Engineer: The target is a GNAT family acetyltransferase from Cyanobacteriota, possibly a single domain of the protein. The binder is a 64-residue minibinder.

Target sequence: MHLQPIQSGHLRECSNLFVSVFSNPPWNETWKQEVALRRLKDCYNTPGSYGIVAIAENKIFGFAIGYAEAWHTDKHFYLKEMCVQSTNQRSGIGTQIMDVLHQDLASKGISMIYLLTMRDSPAAAFYEKCGFSNHPKITMMLKTA

Starting design: MEERVFRSFEELLAGLRELFGPEFPSGKPMFEKIFRFLAARGYDFTIEFEDGERRYRVRRRRAQ

This is the structural model for those sequences.
């Protein structure tokens, strides 16, 4: 398993993996392939974007992508998408991706990594094991358009 | 073309400075900067984990 920075040439395969993973339990989401690709391309083309891809045998088995945001004293990183092939989700690939990402972001002056995930889910448990915790004061607010 | 494997970031920096001399970025360049530097010079650069230990692999890219 080889980890390296995401490049634009990876995005189509990353979108294929994304659809494969999130179309199945527990997420059961309906993603059109081109919508998933557009989502990843938009993230990749956002200023300050960065990501890690895990490759073996010329195939992508996982990735993480997000972008840095200026803050009043430092920079925060929004981890927009994180995806590991379903058959490999317990193989340590996710932890390896997060380890590489975290180390490089720290060297970029990033003081905080944040994300959105489903409460009380396998994803939330994974992030807790990676050292994430719920923010004590900030919450997500919604308004329908 | 030789493959070099380094067991620490410090070993990686030392080895690359030896190989590339003053062309190699000073200080502690980020993984992405090292990756771009090596890619521009025909090398693949990856991070791998063996038995939970991080390894830095540099390999000269084969001609297409």
């Amino acid at each position: 398993m080889h980890l390296q920075p995401i490049q634009s040439g990876h995005l189509r395969e990353c979108s294929n993996l994304f659809v494969s993973v999130f179309s199945n339990p527990p997420w059961n989401e309906t993603w059109k392939q081109e919508v998933a690709l557009r989502r990843l391309k938009d993230c990749y083309n956002t200023p300050g974007s960065y990501g890690i891809v895990a490759i073996a045998e010329n195939k992508i088995f996982g990735f993480a992508i997000g972008y840095a945001e200026a803050w009043h004293t430092d920079k925060h990183f929004y981890l927009k998408e994180m995806c590991v092939q379903s058959t490999n989700q317990r193989s340590g690939i996710g932890t390896q991706i997060m380890d590489v990402l975290h180390q490089d972001l720290a060297s970029k002056g990033i003081s905080m990594i944040y994300l959105l995930t489903m409460r009380d889910s396998p994803a939330a448990a994974f992030y807790e094991k990676c050292g994430f915790s719920n923010h004590p004061k900030i919450t997500m607010m919604l308004k329908t358009a | 073309m030789e493959e070099r494997v380094f067991r620490s970031f410090e070993e990686l920096l030392a080895g690359l400075r030896e190989l590339f001399g003053p062309e190699f970025p000073s200080g502690k360049p980020m993984f992405e900067k090292i990756f771009r530097f090596l890619a521009a010079r025909g090398y693949d650069f990856t991070i791998e984990f063996e038995d939970g230990e991080r390894r830095y692999r540099v390999r000269r890219r084969r001609a297409q």

Where is the site?

Analyst: It spans the target's N-terminal strand, a second strand carrying Tyr50, and a helix face from Gln96 to Lys108. The starting design has no reliable placement on the target. All structures and binding effects here are computed with a model, not measured.

Engineer: The first trial is M30L/R36D, in the binder's loop and second helix. What happens?

Analyst: Predicted affinity is essentially unchanged. The binder has no dependable position before or after, so there are no contacts to compare. The starting sequence remains the working design.

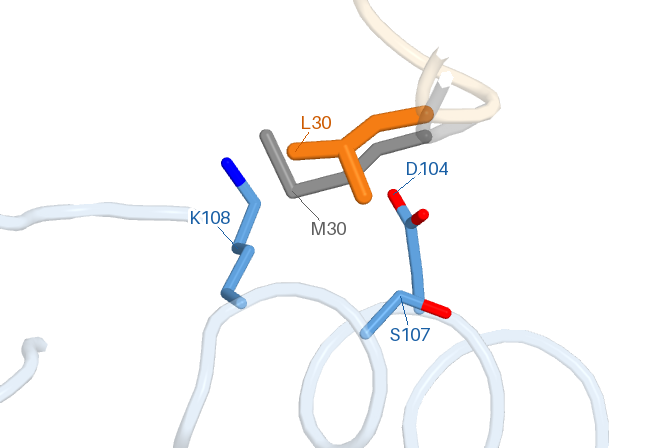
Close-up of M30L with target Asp104, Ser107 and Lys108; old side chains are gray, new ones orange and target residues blue. These views use one predicted model apiece and draw its polar contacts as dashes; the text follows the consensus of the predictions, so the two can differ.

Engineer: What about E32N/F35Y, both in the second helix?

Analyst: The modelled interaction stays about as strong, and the pair is not kept. Contacts do emerge: binder Asn32 rests against target Pro5 and Tyr50, while binder Tyr35 hydrogen-bonds to target Gln4 and lies along Gln4, Pro5 and Gln7. Here they bring no predicted gain.

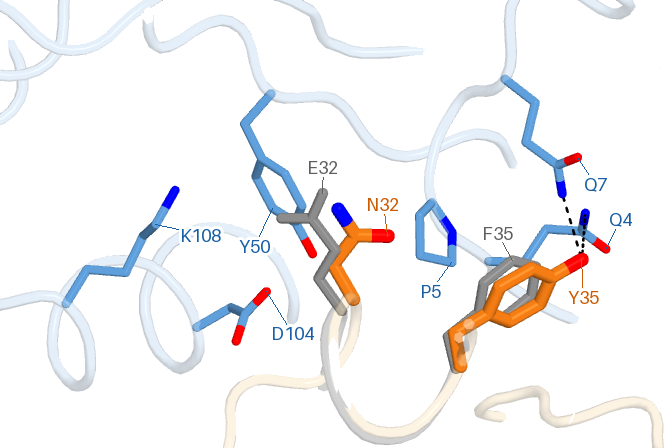
Close-up of E32N/F35Y with target Gln4, Pro5, Gln7, Tyr50, Asp104 and Lys108.

Engineer: And E32S/T46V/F49Y/R54W, across that helix and two strands?

Analyst: That set is computed to be unfavorable and is dropped. The binder's placement stays uncertain, and no single mutation can be blamed.

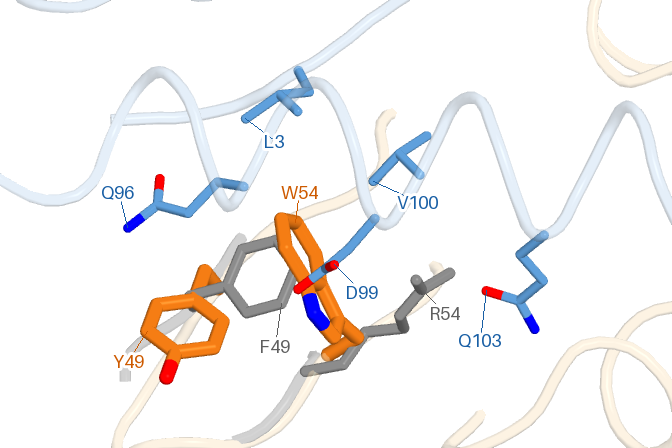
Close-up of F49Y/R54W with target Leu3, Gln96, Asp99, Val100 and Gln103.

Engineer: What does M30S/I47W/F49W/R54W do?

Analyst: Predicted affinity decreases, so the working design stands. Three tryptophans add considerable bulk to the binder's strands, but without a trustworthy pose, crowding is only a guess.

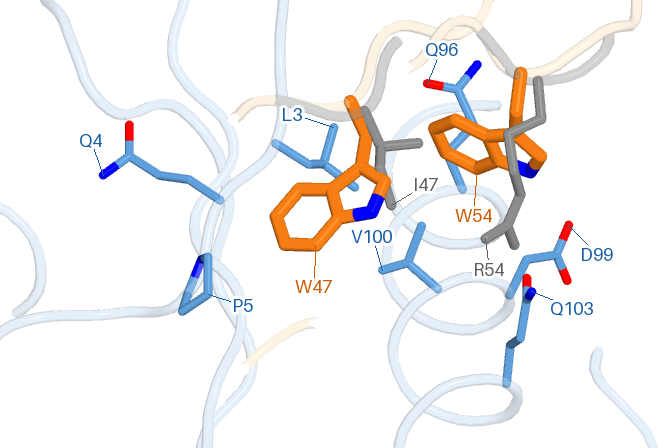
Close-up of I47W/R54W with target Leu3, Gln4, Pro5, Gln96, Asp99, Val100 and Gln103.

Engineer: How does F31V/E32D fare, in the second helix?

Analyst: It is predicted to impair binding and is set aside. Both side chains get shorter, and both are less suited to a helix. No settled interface appears to explain the result.

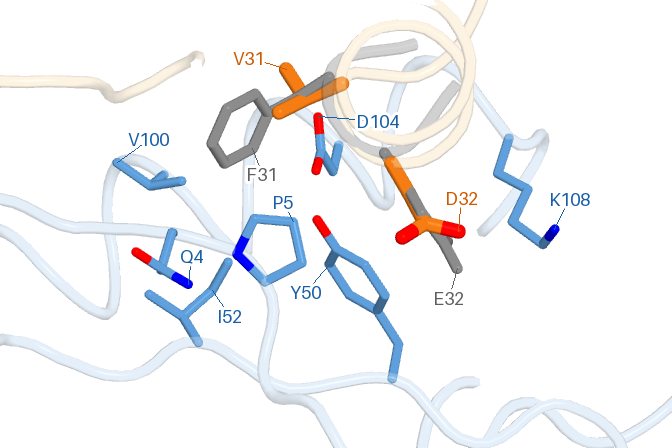
Close-up of F31V/E32D with target Gln4, Pro5, Tyr50, Ile52, Val100, Asp104 and Lys108.

Engineer: And F31P alone?

Analyst: The modelled interaction gets weaker, so binder Phe31 stays. The pose is still unresolved, but proline and valine both give up the aromatic ring, which suggests this position benefits from a large nonpolar side chain.

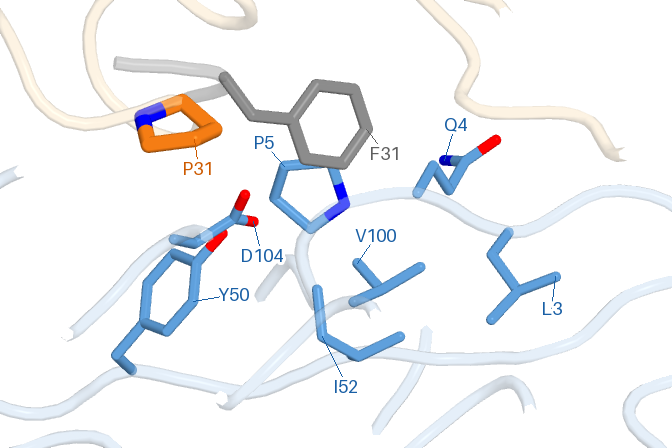
Close-up of F31P with target Leu3, Gln4, Pro5, Tyr50, Ile52, Val100 and Asp104.

Engineer: What comes of F9K/E32N, one mutation in each helix?

Analyst: Predicted affinity increases, and this becomes the working design. The binder now has a defined position. Its Lys9 forms a salt bridge with target Asp104 and a hydrogen bond to Ser107, which phenylalanine's side chain cannot do. Binder Asn32 again meets target Pro5 and Tyr50. Since E32N gives no gain alongside F35Y, the lysine may be important, though neither mutation is tested alone.

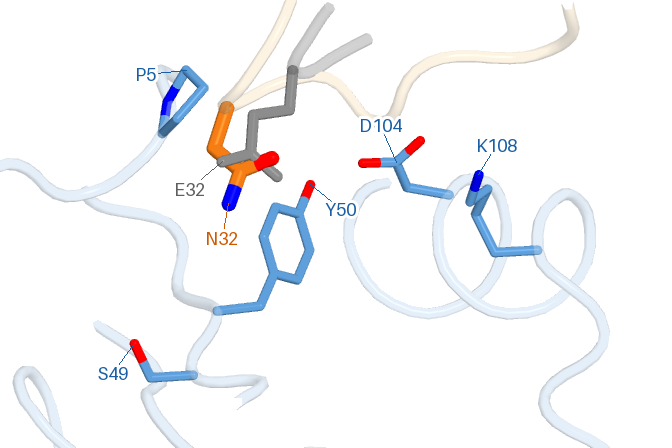
Close-up of E32N with target Pro5, Ser49, Tyr50, Asp104 and Lys108.

Engineer: What does M30G do in the loop?

Analyst: It is computed to be roughly neutral and is not adopted. Binder Met30 lies against target Tyr50, Asp104 and Lys108, whereas glycine only grazes Asp104 and Ser107. Binder Lys9 loses both polar links, and Ile47 loses its packing on target Leu3. Binder Phe31 gains target Gln4, Pro5 and Ile52, which may compensate.

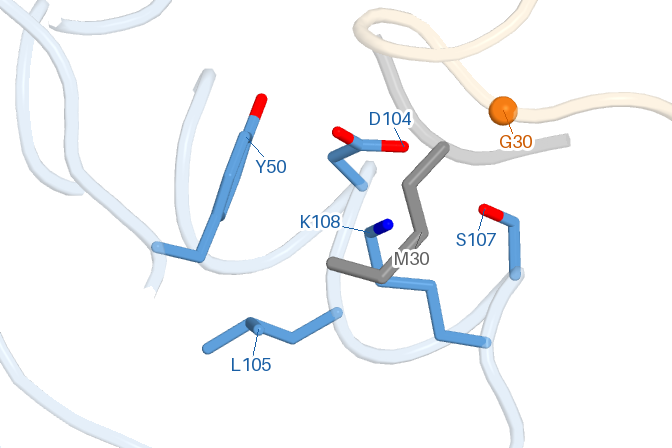
Close-up of M30G with target Tyr50, Asp104, Leu105, Ser107 and Lys108.

Engineer: And F45Y/F49R, in the second strand?

Analyst: The pair is expected to reduce affinity and is discarded. Binder Phe45 only brushes target Gln4, but binder Phe49 covers target Gln96, Asp99 and Val100. After the change, the placement becomes uncertain. Swapping that ring for a charge beside a valine is a plausible cause, although the tyrosine could contribute.

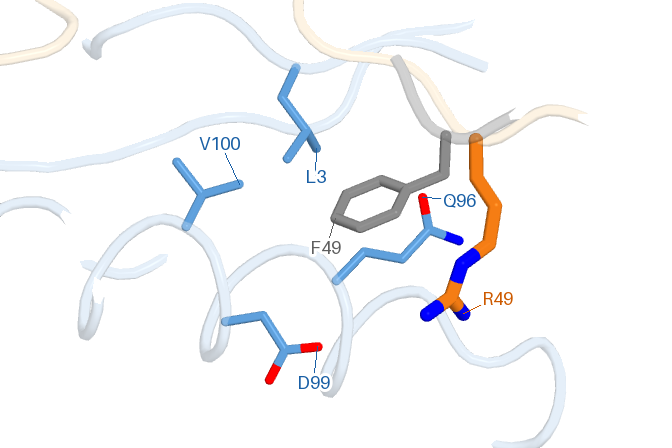
Close-up of F49R with target Leu3, Gln96, Asp99 and Val100.

Engineer: What about F45I by itself?

Analyst: This mutation is predicted to improve binding and joins the working design. Isoleucine makes the same marginal contact with target Gln4, so the effect seems indirect. Binder Phe31 shifts its packing from target Val100 and Asp104 toward Leu3, Gln4 and Pro5, while binder Ile47 stops packing against Leu3. The contacts leave the gain largely unexplained.

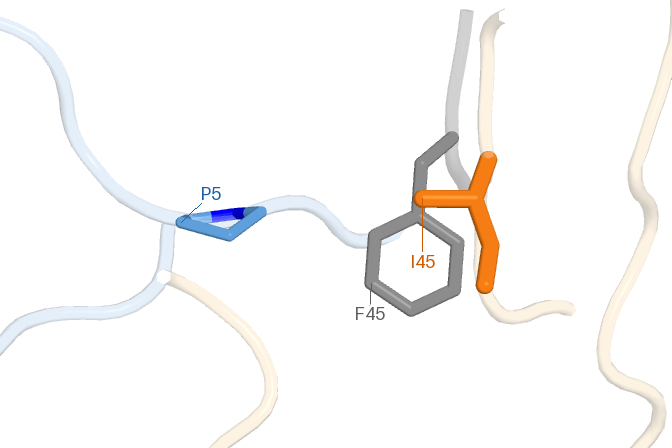
Close-up of F45I with target Pro5.

Engineer: How does F31S/E48V do, in the second helix and second strand?

Analyst: Predicted affinity decreases sharply, and the pair is rejected. In the working design, binder Phe31 nestles among target Leu3, Gln4, Pro5 and Ile52, with a backbone hydrogen bond to Asp104. Binder Glu48 leans on target His2. The variant has no reliable pose. Serine cannot fill that mostly nonpolar space, which fits the earlier Phe31 replacements, but E48V may share the blame.

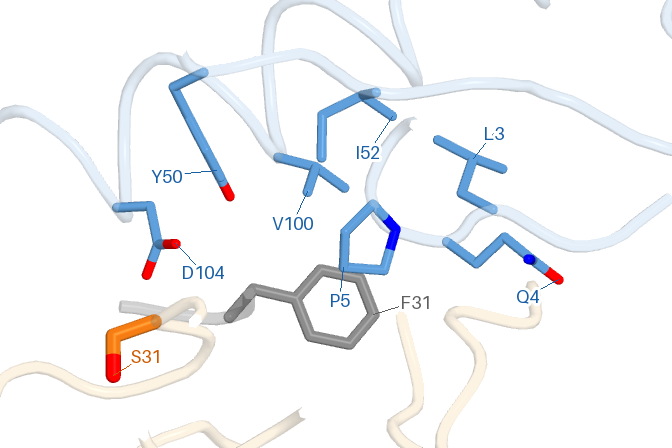
Close-up of F31S, laid onto the earlier design's pose, with target Leu3, Gln4, Pro5, Tyr50, Ile52, Val100 and Asp104.

Engineer: And P29R, in the loop?

Analyst: It is computed to be strongly unfavorable, so the proline stays. Binder Pro29 has no lasting contact with the target, yet replacing it leaves the whole pose in doubt. Its rigid ring may shape the loop that presents binder residues 30 to 32.

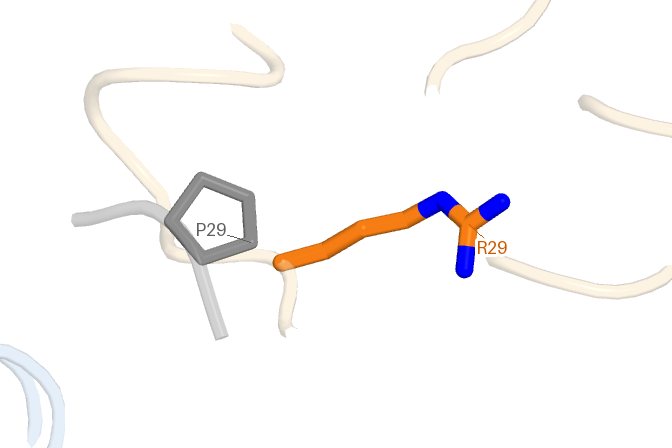
Close-up of P29R, with no target residue near enough to be drawn.

Engineer: What does N32V do in the second helix?

Analyst: The modelled interaction weakens, and asparagine is retained. Valine touches the same target residues, Pro5 and Tyr50, but neighboring binder Phe31 loses target Leu3 and Ile52. The branched side chain may nudge the helix out of its fit.

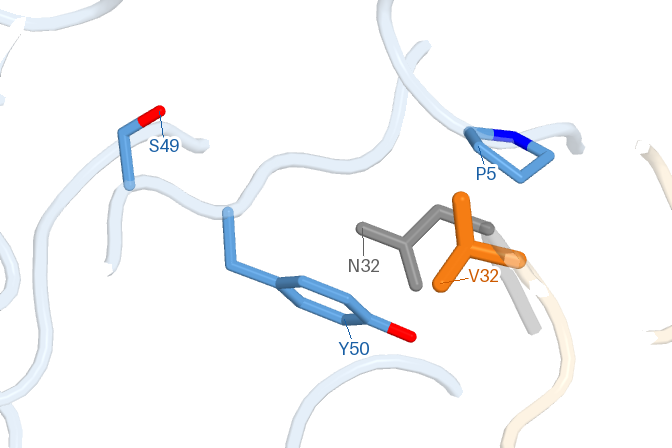
Close-up of N32V with target Pro5, Ser49 and Tyr50.

Engineer: What happens with M30L/F35Y?

Analyst: Together they are expected to enhance affinity, and both enter the working design. Binder Leu30 keeps methionine's contacts with target Tyr50, Asp104 and Lys108 and adds Leu105, a natural nonpolar partner. Binder Tyr35 holds target Pro5 and Gln7 but gives up Gln4.

Elsewhere, binder Lys9 gains packing on target Ser107, and Phe49 takes up target Leu3 as Phe31 leaves it. Binder Arg54 loses hydrogen bonds to target Gln103 and the Asp99 backbone. Each mutation also appears in an early neutral pair, so context seems to matter, and neither earns sole credit.

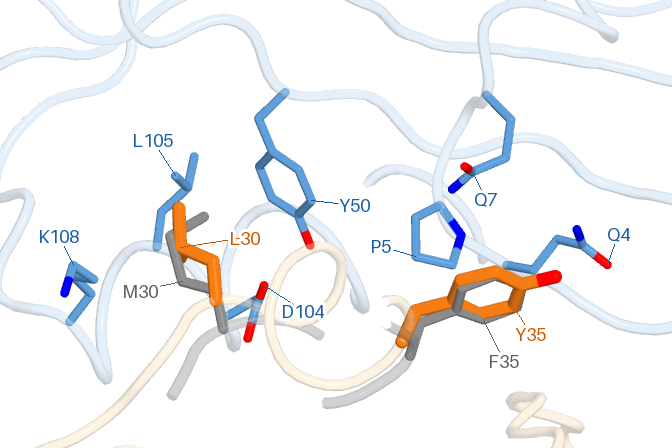
Close-up of M30L/F35Y with target Gln4, Pro5, Gln7, Tyr50, Asp104, Leu105 and Lys108.

Engineer: And K9Q/K28Y/I47L/F49R, across the first helix, loop and second strand?

Analyst: This set is predicted to impair binding severely and is dropped. The pose dissolves, and all four original residues touch the target. Binder Lys9 pairs with target Asp104, which neutral glutamine cannot match, and binder Lys28 rests on target Ser107. Binder Ile47 hydrogen-bonds backbone to backbone with target Leu3 and touches Val100, beside the patch binder Phe49 covers. F49R now features in two setbacks, though never alone.

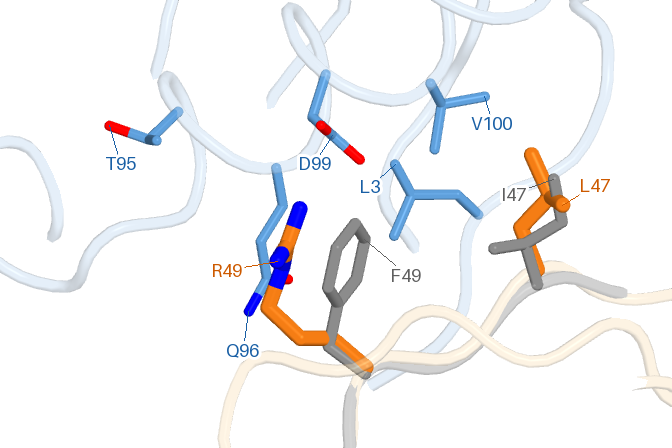
Close-up of I47L/F49R, laid onto the earlier design's pose, with target Leu3, Thr95, Gln96, Asp99 and Val100.

Engineer: What about the charge reversals K33E/E53K, in the second helix and third strand?

Analyst: The modelled interaction gets much weaker, so neither is kept. Neither original residue contacts the target steadily. Binder Glu33 gains a salt bridge to target Lys108, while binder Lys53 stays out of contact. Binder Arg54 and Phe31 recover the contacts they lost with M30L/F35Y, but Leu30 loses target Leu105 and Lys9 its packing on Ser107. These small shifts do not explain so large a decline.

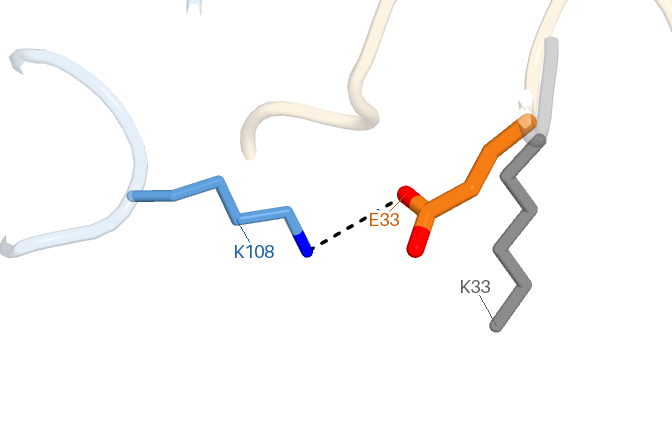
Close-up of K33E with target Lys108.

Engineer: How does K33E/R36D/I45F/R54P fare, across the second helix and two strands?

Analyst: The combination is computed to be favorable and becomes the working design. Binder Glu33 again pairs with target Lys108, suggesting that the previous decline involves E53K. Binder Asp36 skims target Gln7, where arginine makes no steady contact. Binder Pro54 gives up arginine's salt bridge to target Asp99 and its packing on Gln103.

The restored binder Phe45 lightly touches target Gln4 and Pro5. Binder Phe31 moves from those two back to target Val100 and Asp104, binder Ile47 regains packing on target Leu3, and binder Lys28 leaves Ser107. No single mutation can be credited.

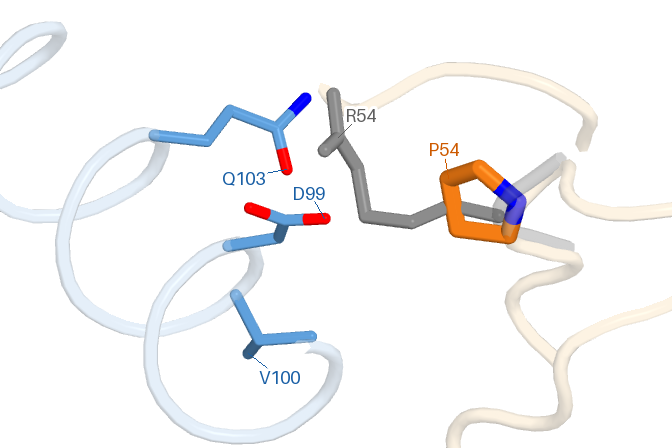
Close-up of R54P with target Asp99, Val100 and Gln103.

Engineer: Which design is best overall?

Analyst: This last one, which carries F9K/M30L/E32N/K33E/F35Y/R36D/R54P relative to the start. Its predicted affinity is far higher, and its modelled interface is confident.

Final design: MEERVFRSKEELLAGLRELFGPEFPSGKPLFNEIYDFLAARGYDFTIEFEDGEPRYRVRRRRAQ

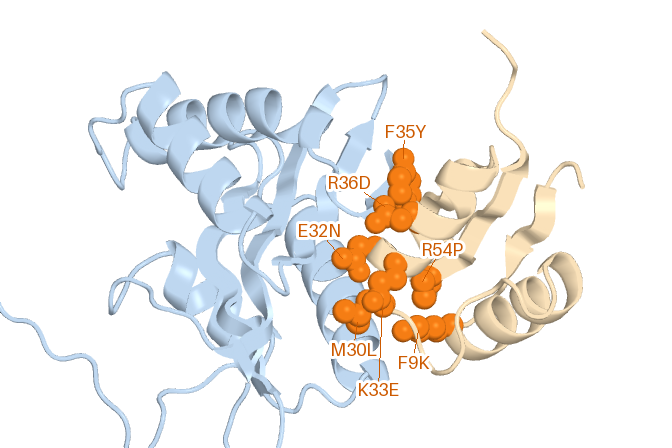
The whole final complex, with the target pale blue, the binder pale orange and side chains that differ from the start as orange spheres.

Engineer: So what does this target want from a binder?

Analyst: The predictions favor a nonpolar center flanked by complementary charges. At the center, binder Phe31 covers target Val100 and Asp104, Leu30 reaches Leu105, and Phe49 lies on Gln96 and Val100. Binder Ile47 pairs its backbone with target Leu3, while Thr46 and Glu48 rest on His2. On the flanks, a positive side chain at binder position 9 meets target Asp104, and a negative one at 33 meets Lys108. Binder Asn32 and Tyr35 sit around target Pro5, and binder Tyr56 hydrogen-bonds to Gln103.

The predictions argue against shrinking binder Phe31, replacing Pro29 with arginine, or putting valine at 32. Arginine at 49 and lysine at 53 also look risky, though both appear only in combinations. Binder position 30 tolerates even glycine, and the preference at 45 is unsettled. A new salt bridge alone does not ensure a predicted gain, so each mutation is best judged by what happens to the whole interface.